Interviewer: The target is an ESAT-6-like protein: MEGNLLVTPEKLTETSGQFSTCMNQVQTLTSNMMELIRGMSSFWEGEAASAYLNKFNELEDDIQRIHTMINEHVKDLEEMATIYKNAETRSQDIAMELRGDVL

The starting minibinder is: NNAGGGANTPEDKKKVKKIAKKLRKLGKKFESATLKELVADADEVKELFDQIVELGDVKLAEFFTKVLLKMAKQTVKQAKKLQDDAEDVVNGHN

Here is the predicted structure of the unmutated complex.
Amino acid sequence: MEGNLLVTPEKLTETSGQFSTCMNQVQTLTSNMMELIRGMSSFWEGEAASAYLNKFNELEDDIQRIHTMINEHVKDLEEMATIYKNAETRSQDIAMELRGDVL
Amino acid sequence: NNAGGGANTPEDKKKVKKIAKKLRKLGKKFESATLKELVADADEVKELFDQIVELGDVKLAEFFTKVLLKMAKQTVKQAKKLQDDAEDVVNGHN
């Protein structure tokens, strides 16, 4: 492992933003696919079309559940970034007090 | 709504073969596509949808639906990977 074990508040916020962006792309893909299957099922009917639509609805439900979980992780990363920033500020304040005694 | 199950003219049959070839390529790609690849191919999928609707070809519509299902399943797989990655980051810092 390299210097990436030293996690900064800025890196945590950046990572959180990347997860949010990727999840937004997933939501857009899912919405677009649902529009297409609904348009195709109105053109192509019967038991097979209904079975495909049901599978797409199940996958959309899976995506929504994953979206909820990722949002919770994004929230956790933002909270960790705040905690680490506060700890960083505290360490800087102590260092400033010590340097004030020297120069 | 077209009552026929397929294209009838030589020109329409040429279009059907061309679309089917593109659908086969996409179907293979979607079995292992990354999220970036899925996003990049979304416009082509929409274009093929429009062409199939214009032709009124029921067999192509069914094939398109199968390929779209592969795309949807791969999207779920990539979302699960994203969730696992996010969870690993959080757990590595708890």

Designer: Every structure and outcome here comes from prediction, not from experiment.

Interviewer: The first step mutates the binder with Leu69→Ile and Leu82→Glu. Is this variant predicted to be worse at binding than the starting design?

Designer: Yes, far worse, with no reliable placement on the target. Both leucines sit in binder helix 3: Leu69 meets target Tyr52, Lys55 and Phe56, and Leu82 meets target Phe19, Cys22, Met23 and Ile70. Burying glutamate's charge in that greasy patch is probably costly, though either mutation could be responsible.

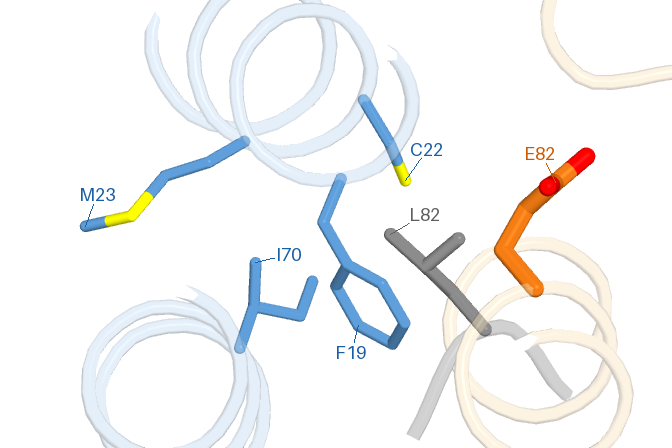
Leu82→Glu, with the old side chain gray, the new one orange, and target Phe19, Cys22, Met23 and Ile70 blue. In every panel, a dashed line is a polar contact in that particular model; the description keeps to bonds found in a majority of the models.

Interviewer: Is the Val58→Ala, Glu62→Asp variant expected to bind worse?

Designer: Yes, much worse, and no convincing complex emerges. Early in helix 3, Val58 grazes target Phe43 and Trp44, while Glu62 rests against that tryptophan. Both replacements are shorter and may leave these rings uncovered.

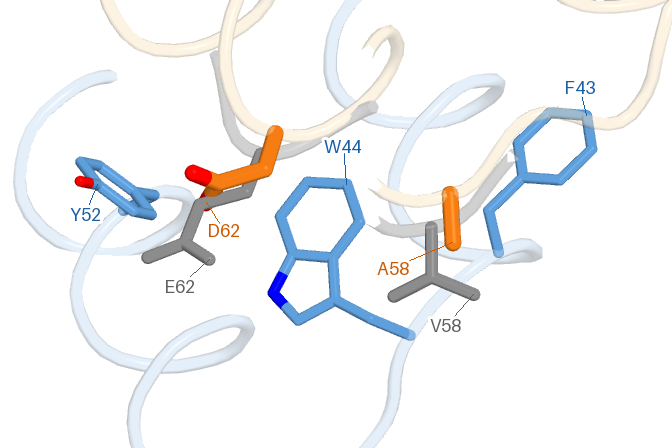
Val58→Ala and Glu62→Asp with target Phe43, Trp44 and Tyr52.

Interviewer: Tell me whether Leu38→Asn gains or loses predicted affinity.

Designer: It loses a great deal, and the binder's placement becomes uncertain. Leu38, in helix 2, only brushes target Leu29, which hardly explains the loss. Polar asparagine, a poor helix former, may unsettle the binder's own fold.

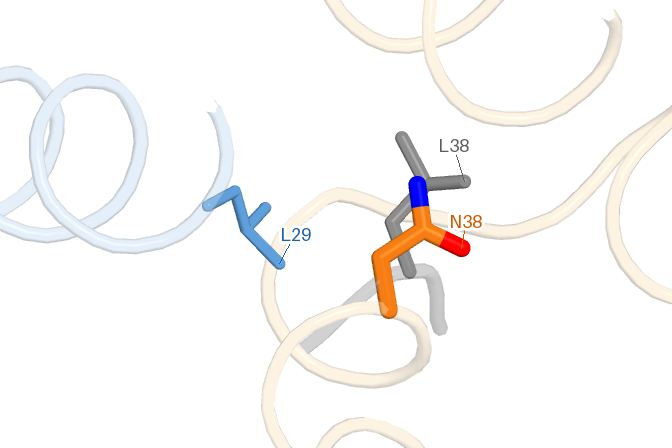
Leu38→Asn with target Leu29.

Interviewer: Is modelled binding preserved with Val39→Ile and Glu62→Met?

Designer: No, it is sharply reduced, with no dependable arrangement of the chains. Val39 in helix 2 lies against target Gln25 and Leu29, where isoleucine might be crowded. Methionine removes a charge beside target Trp44. Their effects can't be separated.

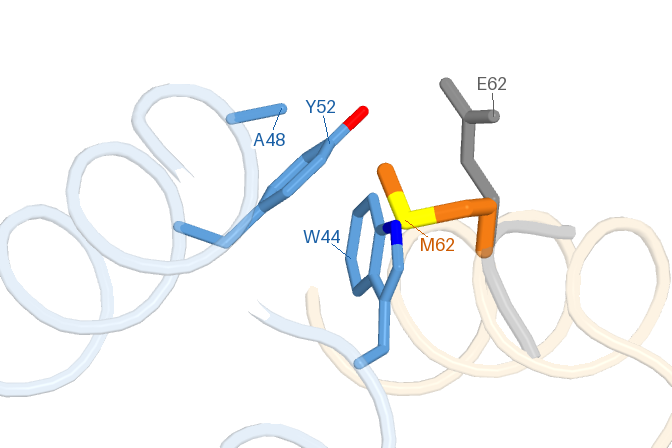
Glu62→Met, laid onto the earlier design's pose, with target Trp44, Ala48 and Tyr52.

Interviewer: Is the Leu68→Met, Met71→Ile variant predicted to bind worse than the running best?

Designer: Yes, far worse, and it finds no clear docking position. Midway along helix 3, Leu68 nestles among target Met33, Leu36, Ile37 and Phe56, and binder Met71 touches the same methionine. Both replacements are hydrophobic, which suggests that shape matters too.

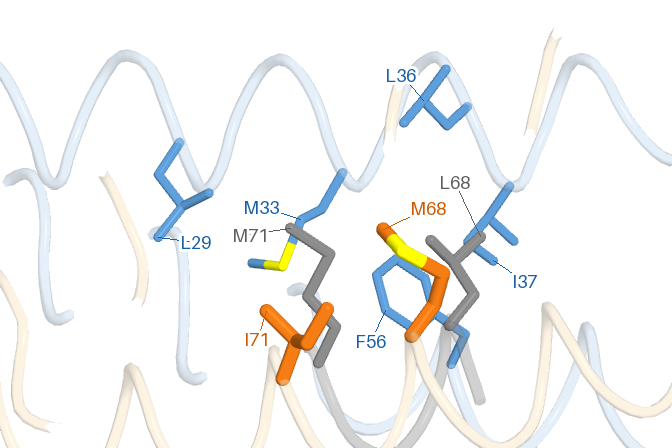
Leu68→Met and Met71→Ile with target Leu29, Met33, Leu36, Ile37 and Phe56.

Interviewer: Is Leu68→Tyr with Thr75→Ile going to bind worse?

Designer: Yes, much worse in the prediction. Tyr68 hydrogen-bonds to the backbone of target Met33 but gives up target Ile37. Ile75 keeps threonine's contact with target Leu29 and loses Met33. Binder Phe64 leaves target Leu36, although binder Gln83 gains a hydrogen bond to target His73. The added bulk may disturb more packing than the new bonds repay.

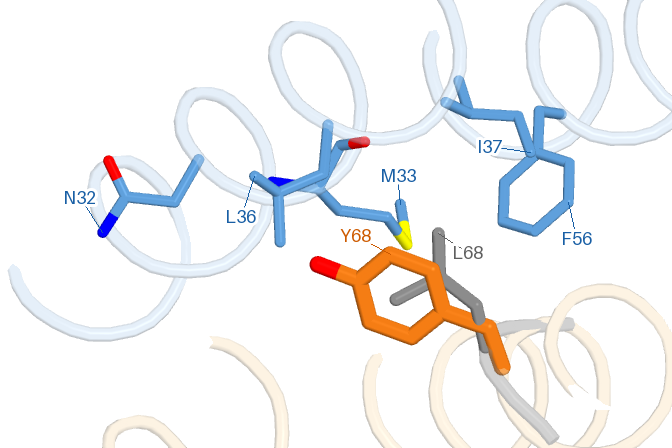
Leu68→Tyr with target Asn32, Met33, Leu36, Ile37 and Phe56.

Interviewer: Does Leu69→Asp with Val90→Ile gain or lose computed affinity?

Designer: It loses heavily. Asp69 forms a salt bridge with target Lys55 but abandons target Phe56, and binder Lys73 now lies near the like charge of Lys55. Toward the helix's end, Ile90 retains target Asp76 and Leu77 but loses His73. The salt bridge plausibly cannot make up for the missing packing.

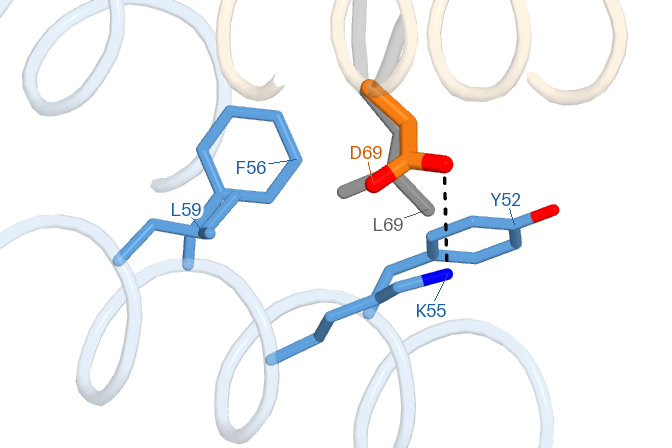
Leu69→Asp with target Tyr52, Lys55, Phe56 and Leu59.

Interviewer: Is predicted binding preserved with Leu68→Ile alone?

Designer: No, it's reduced. Isoleucine still reaches target Met33, Ile37 and Phe56, but not Leu36. Binder Thr75 also loses target Leu29, and binder Leu82 loses target Met23. Branching closer to the backbone seems to fit this pocket less well.

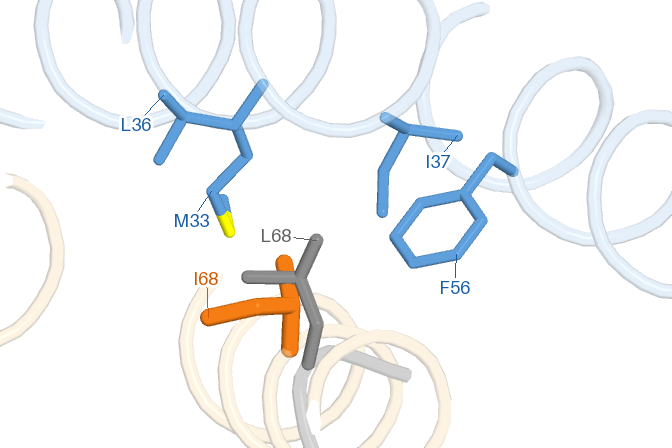
Leu68→Ile with target Met33, Leu36, Ile37 and Phe56.

Interviewer: Is Leu68→Lys modelled as worse at binding than the running best?

Designer: Yes, far worse. The binder docks differently, with Lys68 against target Phe19 and His73, hydrogen-bonding to the histidine. The original hydrophobic pocket probably cannot accommodate a charge.

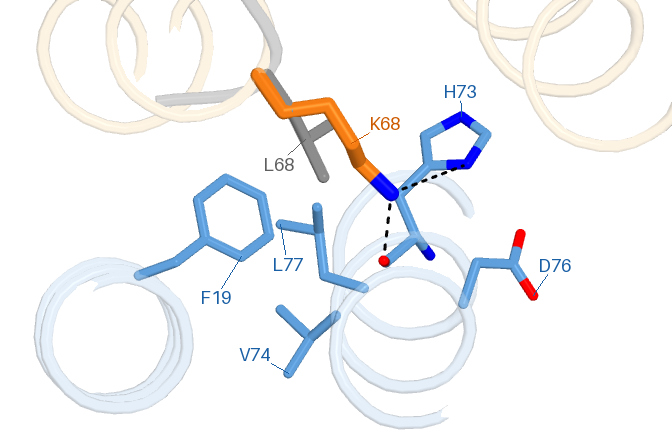
Leu68→Lys, with the old binder laid onto the new pose, beside target Phe19, His73, Val74, Asp76 and Leu77.

Interviewer: Is Ala42→Tyr expected to bind worse?

Designer: Yes, worse. This helix 2 alanine scarcely reaches target Leu29, whereas tyrosine covers Leu29, Asn32 and Leu36. However, binder Val39 loses target Gln25 and Leu29, and binder Leu68 loses target Ile37. The ring may wedge its neighbours away.

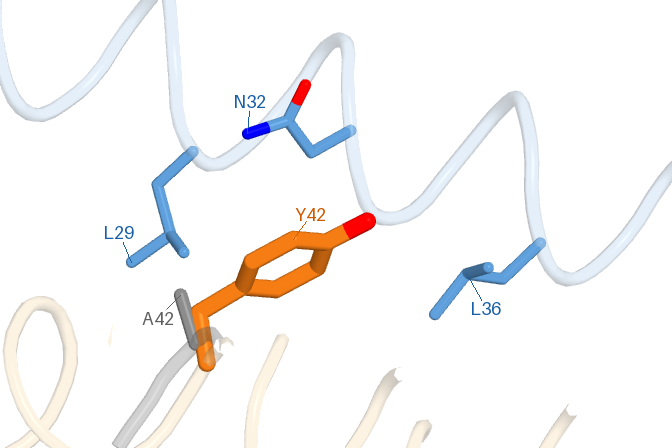
Ala42→Tyr with target Leu29, Asn32 and Leu36.

Interviewer: Tell me whether Lys73→Glu with Asp88→Asn gains or loses affinity.

Designer: It gains predicted affinity and replaces the starting design as the running best, so both helix 3 mutations carry forward. Glu73 touches target Leu59 as lysine did, position 88 has no lasting target contact either way, and binder Leu82 loses target Met23 and Ile70. The contacts therefore don't explain the gain. Glutamate might ease repulsion near target Lys55, but neither mutation appears alone.

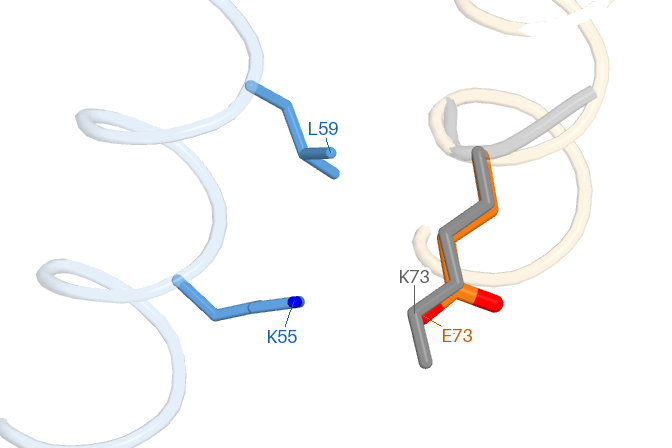
Lys73→Glu with target Lys55 and Leu59.

Interviewer: Is computed binding preserved when Gln83→Lys is added?

Designer: No, it's reduced. Both side chains lie against target Met69 and Ile70, so the contacts offer no explanation. Perhaps a neutral residue suits that nonpolar surface better.

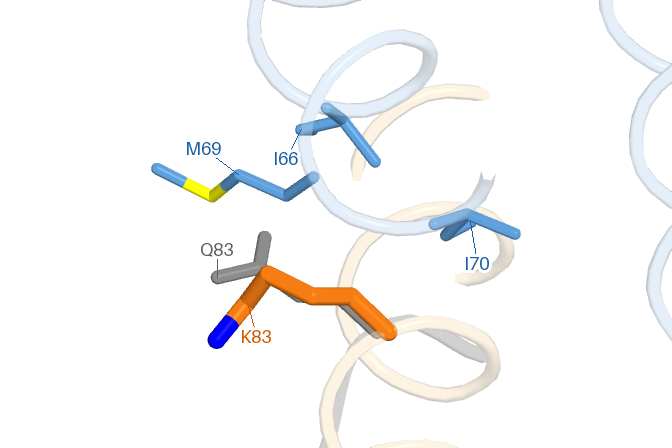
Gln83→Lys with target Ile66, Met69 and Ile70.

Interviewer: Is the Val76→Ile, Asp85→Glu variant predicted to bind worse than the running best?

Designer: Yes, far worse. Position 76 still meets target Leu59 and Ile63, and position 85 target Phe19. Binder Val58, Ala61 and Leu82 pick up target Trp44, Met40 and Met23 respectively, but binder Leu68 loses target Ile37 and binder Glu73 loses target Leu59. The larger side chains may shift how helix 3 sits.

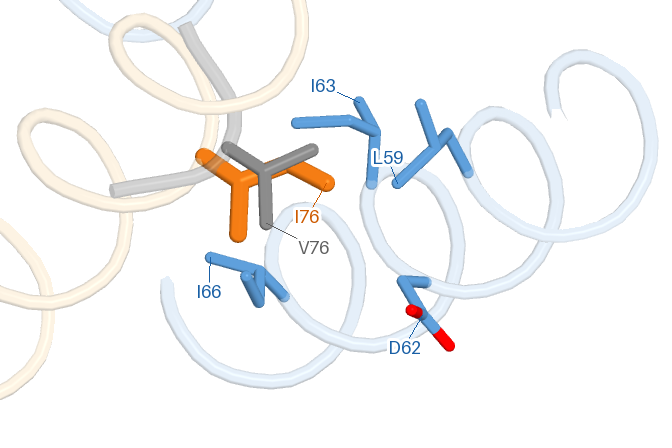
Val76→Ile with target Leu59, Asp62, Ile63 and Ile66.

Interviewer: Is Leu38→Gln going to bind worse?

Designer: Yes, it is predicted to be worse. Glutamine engages target Leu29 more fully than leucine does, and binder Val58, Ala61 and Thr75 gain contacts, but binder Leu68 and Glu73 again lose target Ile37 and Leu59. As with asparagine, a polar residue here may disturb the binder's internal packing.

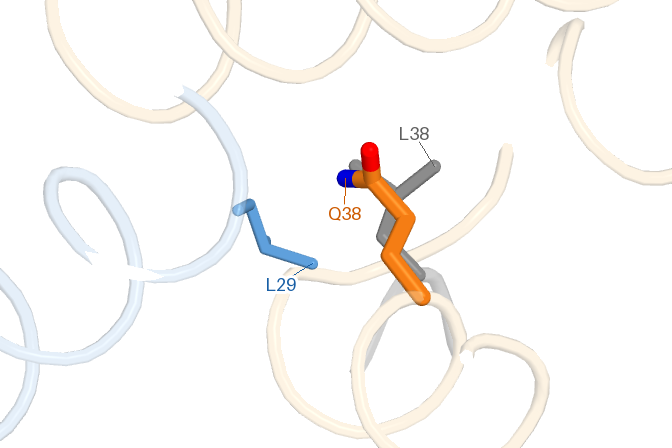
Leu38→Gln with target Leu29.

Interviewer: Does Asp50→Val gain or lose modelled affinity?

Designer: It loses a lot, leaving no trustworthy complex. Asp50 in helix 2 has no persistent contact with the target, so the cause is unclear. Replacing its charge with a greasy, branched side chain could affect the binder's fold.

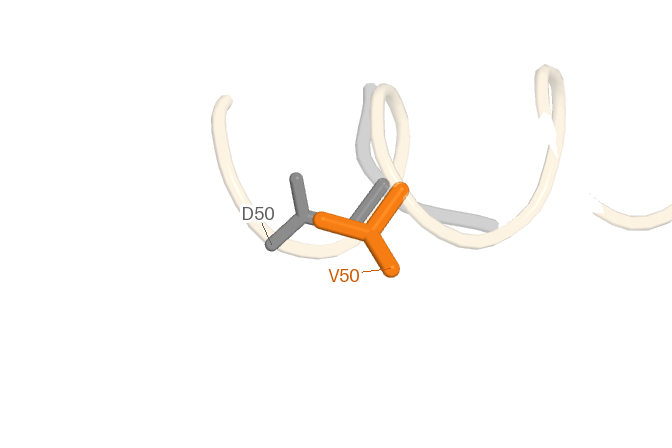
Asp50→Val, laid onto the earlier design's pose, with no target residue near enough to draw.

Interviewer: Is predicted binding preserved with Ala86→Ser?

Designer: Preserved and improved, making this the running best. Late in helix 3, serine keeps alanine's contacts with target Phe19 and His73 and adds a hydrogen bond to the histidine. Binder Leu82 regains target Met23 and Ile70, and binder Gln83 reaches target Ile66. The hydroxyl seems small enough to add a polar interaction without displacing its neighbours.

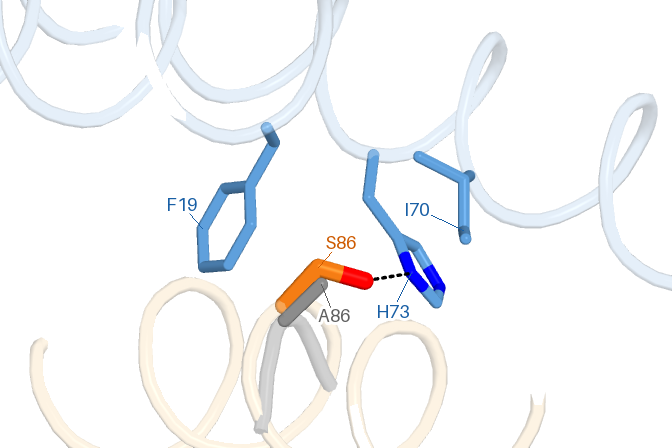
Ala86→Ser with target Phe19, Ile70 and His73.

Interviewer: Which design is best overall?

Designer: The one carrying Lys73→Glu, Ala86→Ser and Asp88→Asn, which is predicted to bind far better than the start: NNAGGGANTPEDKKKVKKIAKKLRKLGKKFESATLKELVADADEVKELFDQIVELGDVKLAEFFTKVLLKMAEQTVKQAKKLQDDSENVVNGHN

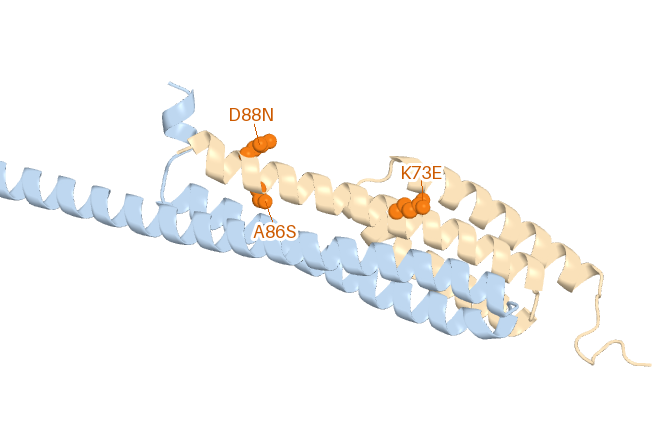
The final complex, with the target pale blue, the binder pale orange, and binder Glu73, Ser86 and Asn88 as orange spheres.

Interviewer: What does this target want from a binder?

Designer: The predictions favor a long, closely fitted hydrophobic face. Binder Phe64, Leu68, Leu69, Val76, Leu82 and Val90 carry much of it along helix 3, supported by Leu35, Val39 and Phe49 in helix 2. Leucine fares best at position 68, among target Met33, Leu36, Ile37 and Phe56, and it beats asparagine and glutamine at 38.

They also favor a small residue at binder position 42, glutamine over lysine at 83, and a small hydrogen-bonding side chain at 86, facing target His73. Binder Glu73 and Asn88 are supported only as a pair.

They disfavor charges in hydrophobic patches, and extra bulk or polar bonds that come at the expense of existing packing. Even binder residues with little or no target contact, such as Leu38 and Asp50, should not be assumed free to change.